A minibinder for cytochrome c oxidase subunit VIb

The target was subunit VIb of cytochrome c oxidase from Agaricomycetes, or possibly one domain of it: MGWFSSSKPQQPDAASRSDRQKCWDSRDAYFKCLDAAGILTPGEETGARCKAENEVYEQNCAKSWIDYFNKRRVLAEQQKSVLIQADNQRHSARK

The starting design was a minibinder of 92 residues: SEEEMRELAKQLEKLVSILKEDGLEDDVEVEMLTEMTENFKEDIGGNEKMIIILLGMIMDELKDLEANDKVSEEGKELIRKSMASINKIMAQ

This is the structural model for those sequences.
């Protein structure tokens, strides 16, 4: 009877330099795929779009880092939209 | 303390500038530190859980950079100061 993966080596050690570099590189590849597809929120891709990149990303990064990077991406785009709207309002009320 | 975090952000920006002068602009760890520093500046005043995770990652990069012989003495001094600042912030 096999539970060969019942041991849990699944979370890379974030202190390892090699693991950090792999995590960071795979994050970049996944996010660049999302950018090219015009998708803001990780996980909203449809079909096979960016699935290979997401799998590598989730395999290479600790779960806390994935949560951090995904939330950071969404927050950064929302903050940009808010700042653009505020700036437009100031230009409209310029005089 | 938000004031301590803004001072740390200025220290990290200065450190990135020194590392580039030391010829490390293309170093992967310096590129990672540069993005993390910009993200840190954006995150100040926001979600503290995200900030603590980010500071832990910055700490790991700083430890690796401190061991890098290409980093000048000025750079290593600022690395040590930044690590001490991070430890102080995270101990709170």
């Amino acid at each position: 009877m096999g539970w060969f993966s019942s041991s849990k080596p699944q979370q890379p050690d974030a202190a390892s330099r090699s693991d950090r570099q792999k995590c960071w590189d795979s994050r970049d590849a996944y996010f660049k795929c999302l950018d090219a597809a015009g998708i803001l929120t990780p996980g909203e891709e449809t079909g096979a779009r960016c699935k290979a990149e997401n799998e590598v990303y989730e395999q290479n990064c600790a779960k806390s880092w994935i949560d951090y990077f995904n939330k950071r991406r969404v927050l950064a785009e929302q903050q940009k939209s808010v700042l653009i709207q505020a700036d437009n309002q100031r230009h409209s009320a310029r005089k | 303390s938000e004031e301590e975090m803004r001072e740390l952000a200025k220290q990290l920006e200065k450190l990135v500038s020194i590392l580039k002068e030391d010829g490390l602009e293309d170093d992967v760890e310096v590129e990672m530190l540069t993005e993390m520093t910009e993200n840190f500046k954006e995150d100040i005043g926001g979600n503290e859980k995200m900030i603590i995770i980010l500071l832990g990652m910055i700490m790991d990069e700083l430890k690796d950079l401190e061991a890098n012989d290409k980093v000048s003495e000025e750079g290593k001094e600022l690395i040590r100061k930044s690590m001490a600042s991070i430890n102080k912030i995270m101990a709170q």

The site lay on the target's helices, where the aromatic Trp24, Trp65, Tyr68 and Phe69 were accompanied by the positively charged Arg17, Arg20, Arg27, Lys71 and Arg72. The binder faced it with its second and third helices. Every structure here was computed, and every statement about binding is a prediction drawn from a modelled interface rather than a measurement.

Each round began from the best design so far. Mutated residues always belonged to the binder, and the partners they touched belonged to the target.

Round 1 changed aspartate 43 to threonine and aspartate 60 to leucine. On helix 2, Asp43 had made a hydrogen bond to the target's Tyr68 and a salt bridge to Arg72; on helix 3, Asp60 had rested against Arg20. Predicted binding was reduced, and the variant could not be placed reliably. Losing the polar contacts of Asp43 was a plausible cause.

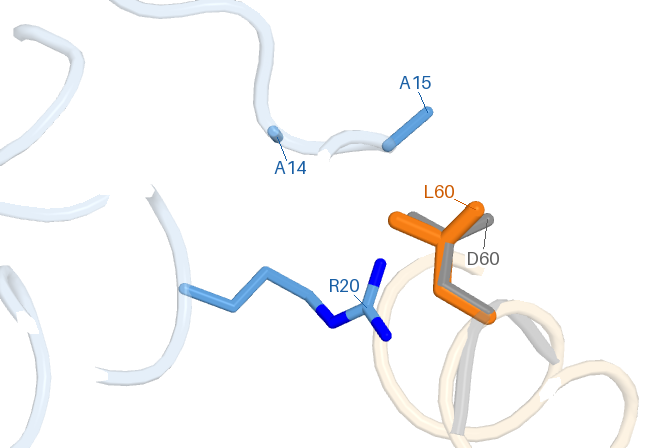
Aspartate 60 (gray) to leucine (orange), with the variant laid onto the earlier pose and target Ala14, Ala15 and Arg20 in blue. Only one of the repeated predictions is pictured each time, with dashes for its possible hydrogen bonds; only those that persist from model to model count as bonds in the text.

Round 2 paired aspartate 60 to leucine, beside the target's Arg20, with leucine 54 to valine, where helix 3 met Tyr68. This variant was predicted to bind more tightly, and both mutations were carried forward. Val54 kept Tyr68, while Leu60 touched Trp65 as well as Arg20. Leucine probably suited that aromatic neighbour, although its effect was not isolated. The result also pointed to Thr43 as the earlier liability.

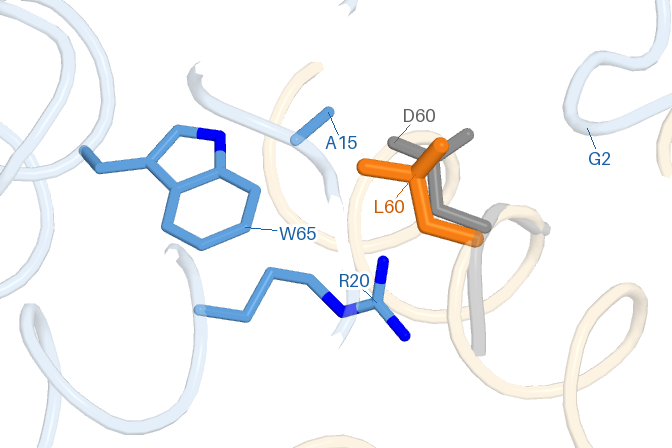
Aspartate 60 to leucine near target Arg20 and Trp65, with the old binder laid onto the new pose.

Round 3 changed glutamate 35 to aspartate and glutamate 42 to glutamine, helix 2 residues that had formed salt bridges with Arg27 and Arg72, respectively. The modelled interaction got weaker. Asp35 kept its bridge and touched Trp24, while Gln42 hydrogen-bonded to Arg72, so the contacts offered no clear explanation.

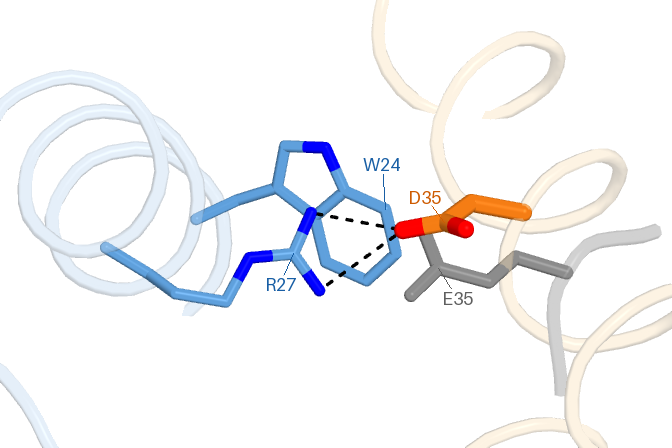
Glutamate 35 to aspartate, with target Trp24 and Arg27.

Round 4 took methionine 57 to valine and leucine 60 to valine on helix 3. Met57 had lain against Trp65, Tyr68 and Phe69, and Leu60 against Arg20 and Trp65. The pair came out behind in the prediction. The binder shifted, with Val57 retaining only Trp65 and Val60 only Arg20. Valine seemed too short to cover this aromatic surface.

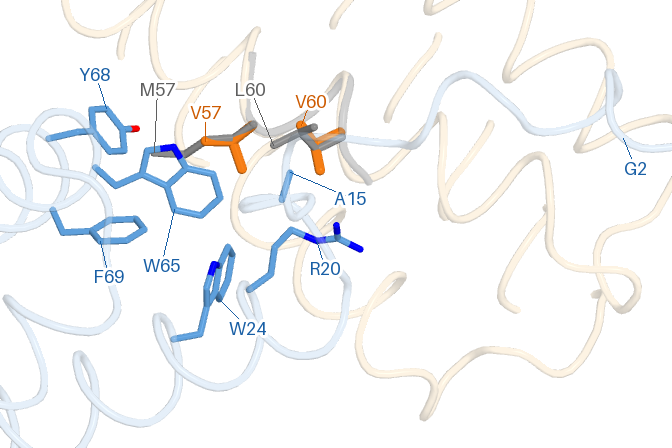
Leucine 60 and methionine 57 to valine, with target Arg20, Trp65, Tyr68 and Phe69.

Round 5 changed methionine 57 to leucine against those same aromatics, along with methionine 59 to leucine and asparagine 87 to isoleucine, on helices 3 and 4 without lasting target contacts. The calculation disfavored it. Leu57 kept its aromatic partners and the other two gained none. The binder's Asn39 lost Tyr68 and its Met50 gained Arg72, leaving the cause uncertain.

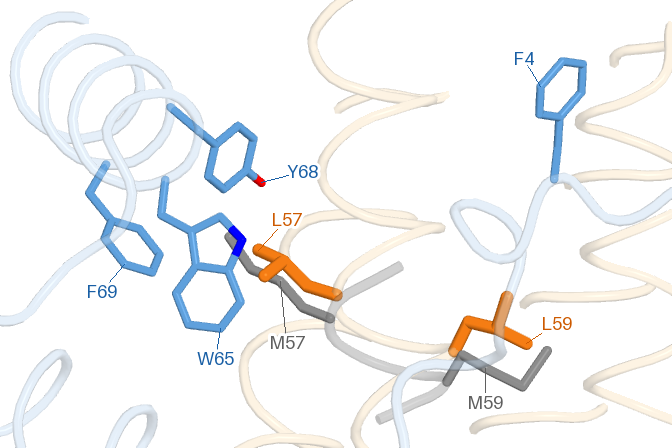
Methionines 57 and 59 to leucine, with target Phe4, Trp65, Tyr68 and Phe69.

Round 6 combined methionine 32 to phenylalanine, methionine 57 to phenylalanine and glutamate 61 to aspartate. Met32, on helix 2, had touched Gln21 and Trp24, Met57 had covered the aromatic patch, and Glu61 had bridged to Arg20. The variant was predicted to bind far more weakly, and no dependable arrangement emerged. Rigid rings may have crowded the interface, or the shorter acid may have fallen short.

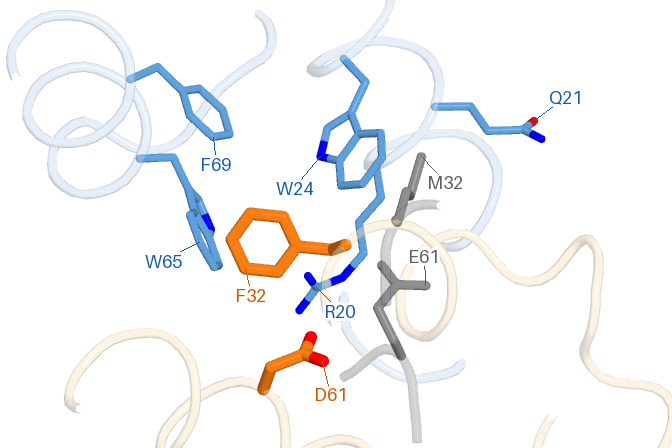
Methionine 32 to phenylalanine and glutamate 61 to aspartate, with target Arg20, Gln21 and Trp24.

Round 7 changed asparagine 39 to arginine, glutamate 61 to tyrosine and asparagine 87 to leucine. Asn39, on helix 2, had met Tyr68 and Arg72, Glu61 had paired with Arg20, and Asn87 had no regular partner. Predicted binding fell sharply, leaving the binder's placement uncertain. Adding a positive charge and removing a negative one, both beside target arginines, probably hurt.

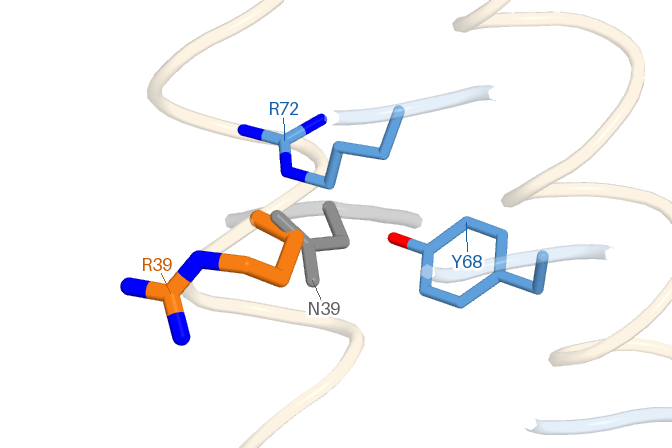
Asparagine 39 to arginine, with target Tyr68 and Arg72.

Round 8 took valine 28 to aspartate, where helix 2 touched Gln21, and lysine 63 to threonine, a helix 3 position without a consistent partner. This came out far behind in the prediction, with no trustworthy pose. The cost of partly burying a charge at position 28 was one possible reason.

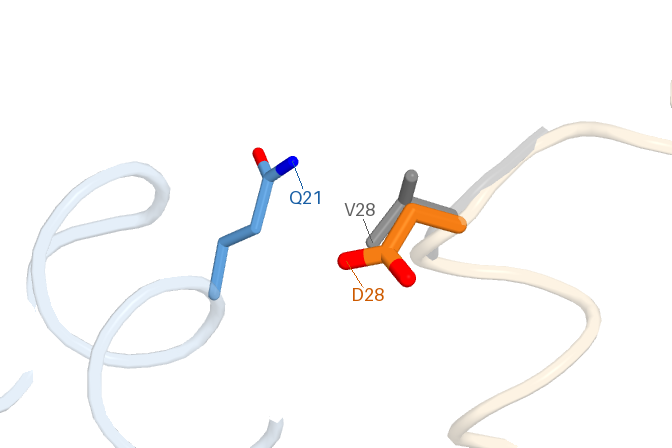
Valine 28 to aspartate beside target Gln21, with the variant laid onto the earlier pose.

Round 9 changed asparagine 39 to threonine and isoleucine 53 to asparagine. Both had touched Tyr68, with Asn39 also meeting Arg72 and Ile53, on helix 3, meeting Ser64. The modelled interaction got much weaker, and its geometry was unresolved. A polar residue at 53 may have removed useful hydrophobic cover from Tyr68, though threonine could also have contributed.

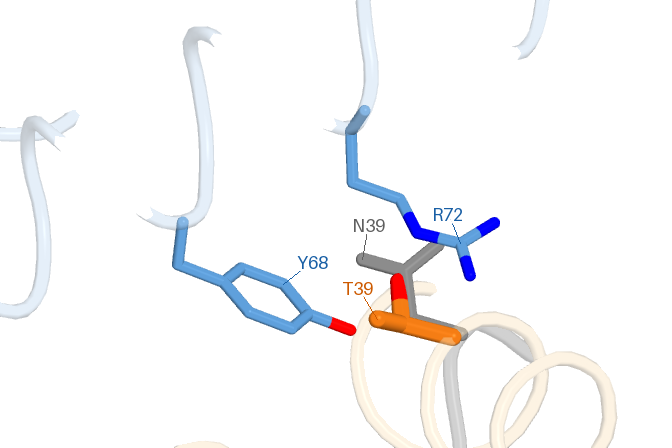
Asparagine 39 to threonine near target Tyr68 and Arg72, with the variant laid onto the earlier pose.

Round 10 changed valine 28 to isoleucine, beside Gln21, and glutamate 29 to aspartate, where helix 2 formed salt bridges with Arg17 and Arg20. Predicted binding was about the same, and neither mutation was kept. Ile28 only grazed Arg17 and Gln21, while Asp29 preserved the bridges, suggesting that either acid could reach.

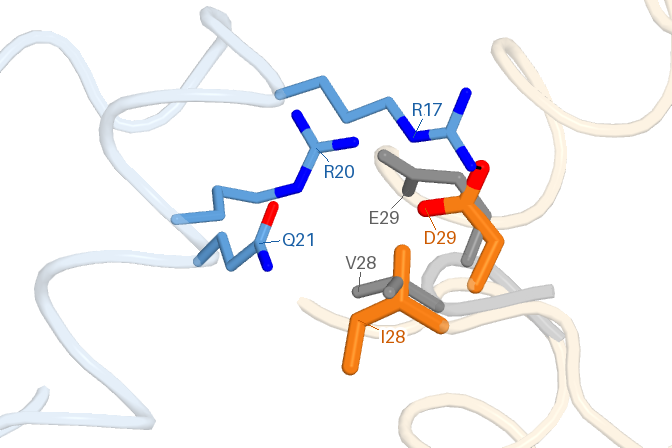
Glutamate 29 to aspartate and valine 28 to isoleucine, with target Arg17, Arg20 and Gln21.

Round 11 took methionine 32 to tryptophan, methionine 36 to valine and methionine 57 to valine. The first two had contacted Trp24 from helix 2, Met32 also touched Gln21, and Met57 lay on the aromatic patch. The calculation strongly disfavored this variant and could not settle its position. Bulky or branched side chains perhaps fitted poorly where flexible methionines had adapted.

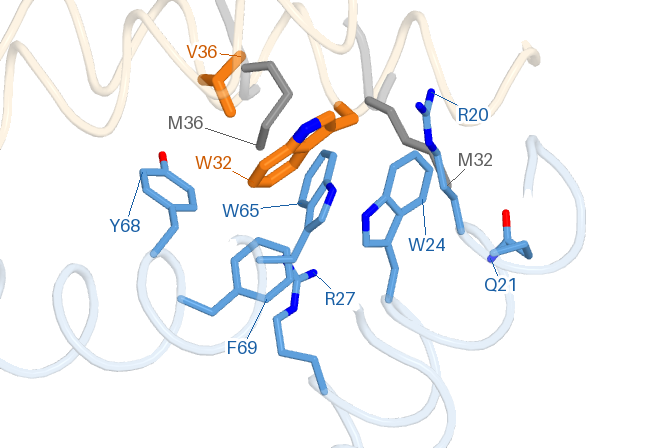
Methionine 32 to tryptophan and methionine 36 to valine, with target residues including Gln21, Trp24 and Phe69.

Round 12 again changed glutamate 29 to aspartate, facing Arg17 and Arg20, now with lysine 63 to phenylalanine, which had no stable partner. The prediction hardly moved, so the best design so far stood. Asp29 held the salt bridges, and Phe63 apparently had no target surface to engage.

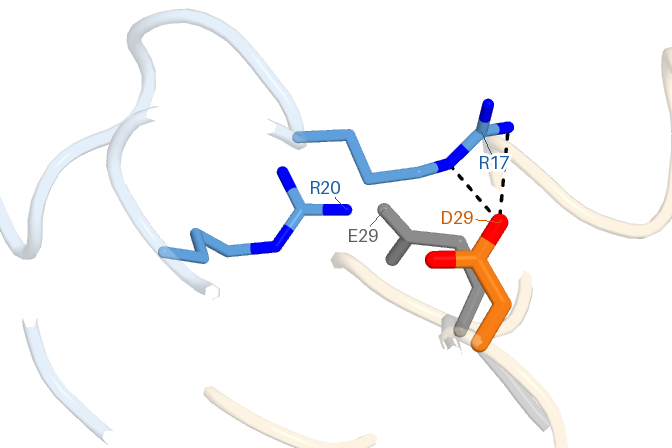
Glutamate 29 to aspartate, with target Arg17 and Arg20.

Round 13 changed glutamate 29 to serine, valine 54 to alanine and glycine 75 to alanine. Glu29 had paired with Arg17 and Arg20, Val54 had touched Tyr68, and Gly75 sat on helix 4, outside the interface. Predicted binding was essentially unchanged, and nothing was carried forward. Ser29 merely brushed the arginines, and Ala54 still reached Tyr68. The bridges from position 29 appeared dispensable.

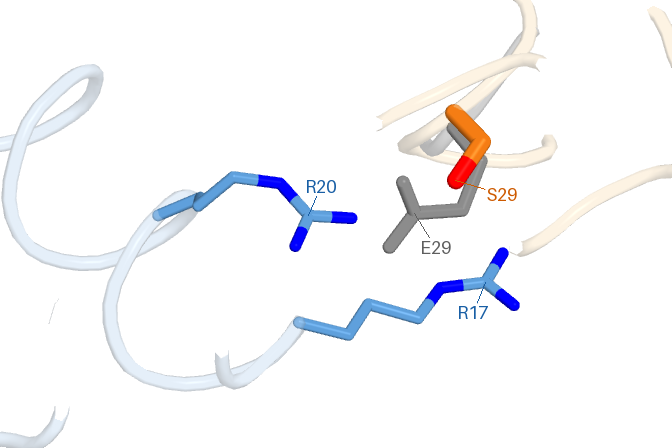
Glutamate 29 to serine, with target Arg17 and Arg20.

Round 14 changed glutamate 31 to arginine and glutamate 42 to alanine on helix 2. Glu31 had lacked a steady partner, while Glu42 had bridged to Arg72. The pair came out ahead in the prediction and was kept. Arg31 made no lasting contact, and Ala42 only skimmed Arg72 and Gln79, so the contacts did not explain the gain.

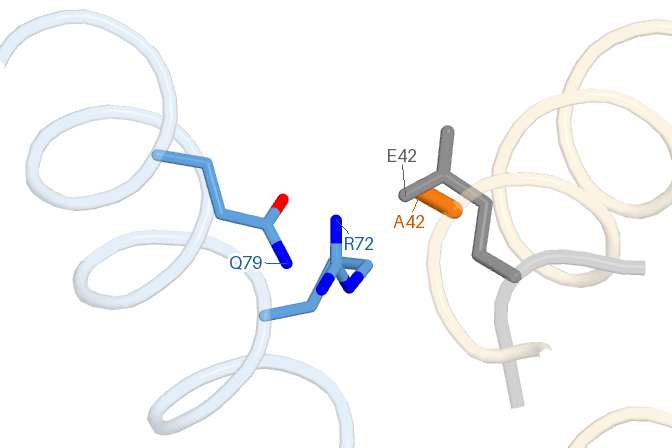
Glutamate 42 to alanine, with target Arg72 and Gln79.

Round 15 made a single mutation, asparagine 47 to glutamate, at a loop position with no persistent target contact. Predicted binding improved, giving a new best design so far. Glu47 formed a salt bridge with the target's Lys71, and that added charge pairing was the likely reason.

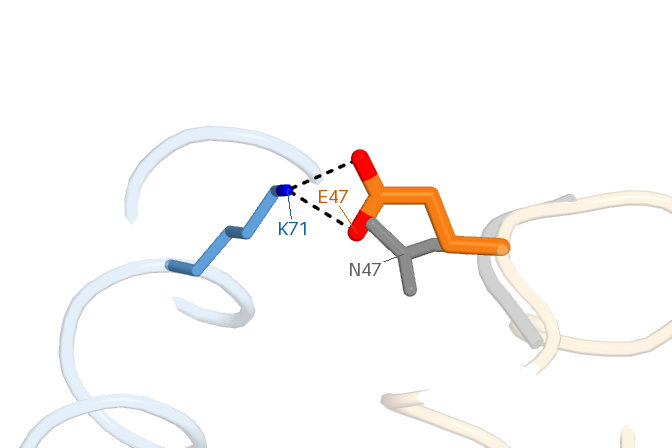
Asparagine 47 to glutamate, with target Lys71.

Round 16 combined glutamate 29 to serine, methionine 36 to serine and asparagine 39 to leucine. Glu29 had bridged to Arg17 and Arg20, Met36 by then only brushed Trp24, Arg27 and Phe69, and Asn39 rested on Arg72. The modelled interaction got stronger, and all three were kept. Ser29 hydrogen-bonded to Arg17, Ser36 grazed Trp24, and Leu39 nestled against Trp24, Tyr68 and Arg72. The binder's Met57 also reached Trp24. Better hydrophobic packing was a reasonable explanation, but no single mutation could be credited.

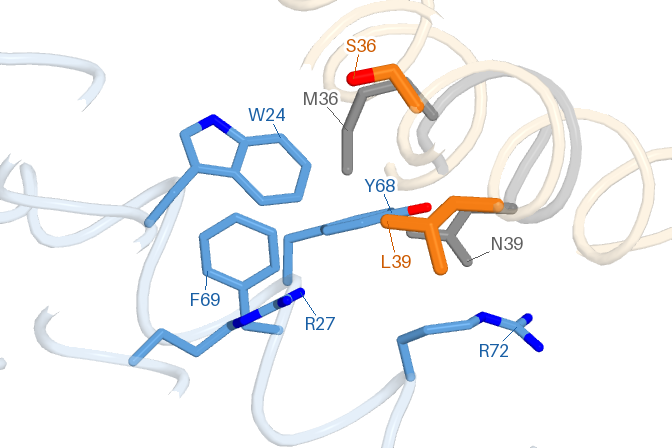
Asparagine 39 to leucine and methionine 36 to serine, with target residues including Trp24, Tyr68 and Arg72.

Round 17 changed aspartate 43 to alanine, methionine 50 to isoleucine and glutamate 61 to aspartate. Asp43 had bonded to Tyr68 and Arg72, and Glu61 to Arg20, while Met50 on helix 3 had spanned Tyr68, Lys71, Arg72 and Leu75. Predicted binding was greatly reduced, and the new contacts could not be assigned. Lost polar bonds, shorter reach or both could have been responsible.

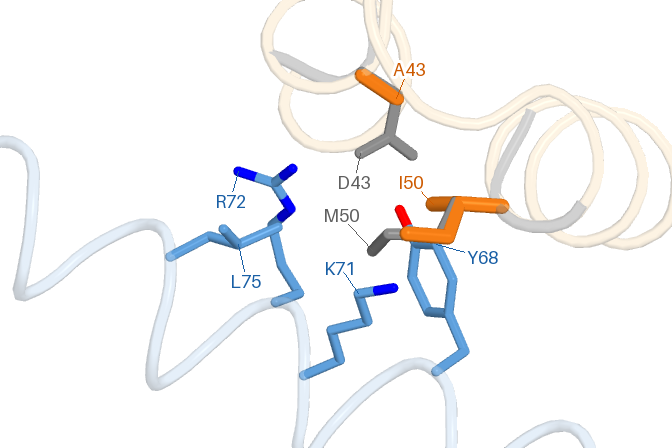
Methionine 50 to isoleucine and aspartate 43 to alanine, laid onto the earlier pose near target Tyr68, Lys71, Arg72 and Leu75.

Round 18 took glutamate 47 to glutamine, at the loop's salt bridge with Lys71. The two designs were about level in the prediction, and Glu47 stayed. Gln47 hydrogen-bonded to Lys71. Since the shorter asparagine had made no steady contact, reaching the lysine with a polar group seemed to matter more than charge.

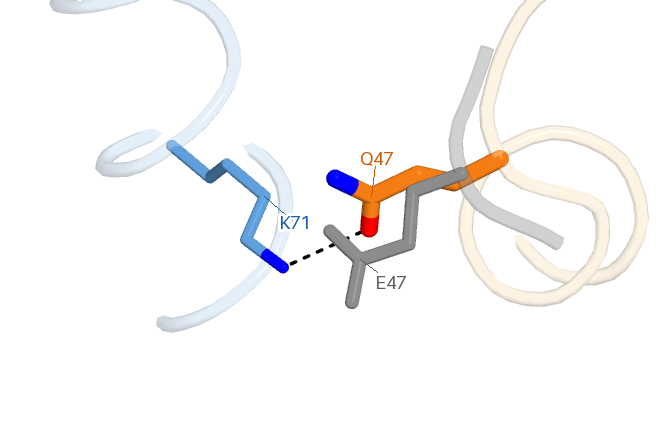
Glutamate 47 to glutamine, with target Lys71.

Round 19 changed methionine 32 to valine and leucine 39 to tryptophan. Met32 had lain against Arg20 and Trp24, and Leu39 against Trp24, Tyr68 and Arg72. The variant was predicted to bind much more weakly. Val32 kept only Trp24, Trp39 exchanged Trp24 for Phe69, and the binder's Glu35 lost both Trp24 and its bridge to Arg27. The altered sizes probably disturbed the fit of helix 2.

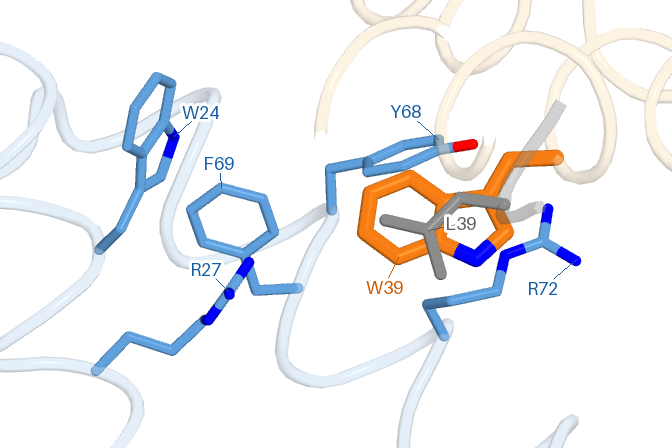
Leucine 39 to tryptophan, with target Trp24, Arg27, Tyr68, Phe69 and Arg72.

The best design overall came from round 16, with a confidently modelled interface and predicted binding far better than at the start: SEEEMRELAKQLEKLVSILKEDGLEDDVSVRMLTESTELFKADIGGEEKMIIIVLGMIMLELKDLEANDKVSEEGKELIRKSMASINKIMAQ

It carried the substitutions Ser29, Arg31, Ser36, Leu39, Ala42, Glu47, Val54 and Leu60.

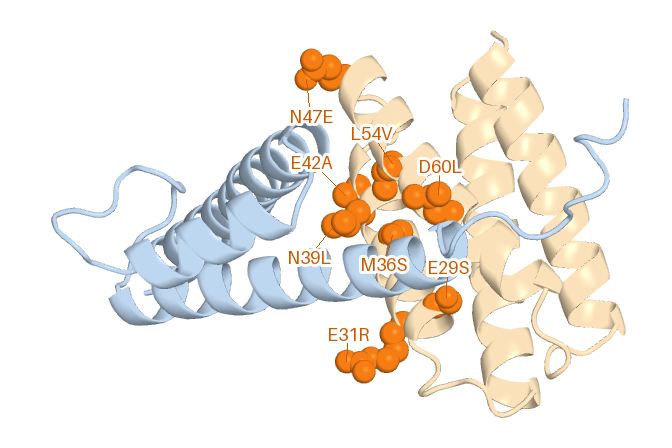
The whole final complex, with the target pale blue, the binder pale orange and side chains that differ from the start as orange spheres.

Against this target, the predictions favored nonaromatic hydrophobic side chains over the aromatic surface: the binder's Met32 and Leu39 on Trp24, Met50, Ile53 and Val54 on Tyr68, Met57 across the patch, and Leu60 on Trp65. Around these, they favored keeping the binder's Asp43 by Tyr68 and Arg72, Glu35 by Arg27, and Glu61 by Arg20, with a long polar residue at 47 reaching Lys71. Acids at binder positions 29 and 42 were not required.

The disfavored variants, all with several mutations, suggested what to avoid: rings at binder positions 32, 39, 57 and 61, short branched replacements at 32, 43, 50, 57 and 60, polar or charged groups at 28 and 53, and a positive charge facing the target's Arg72.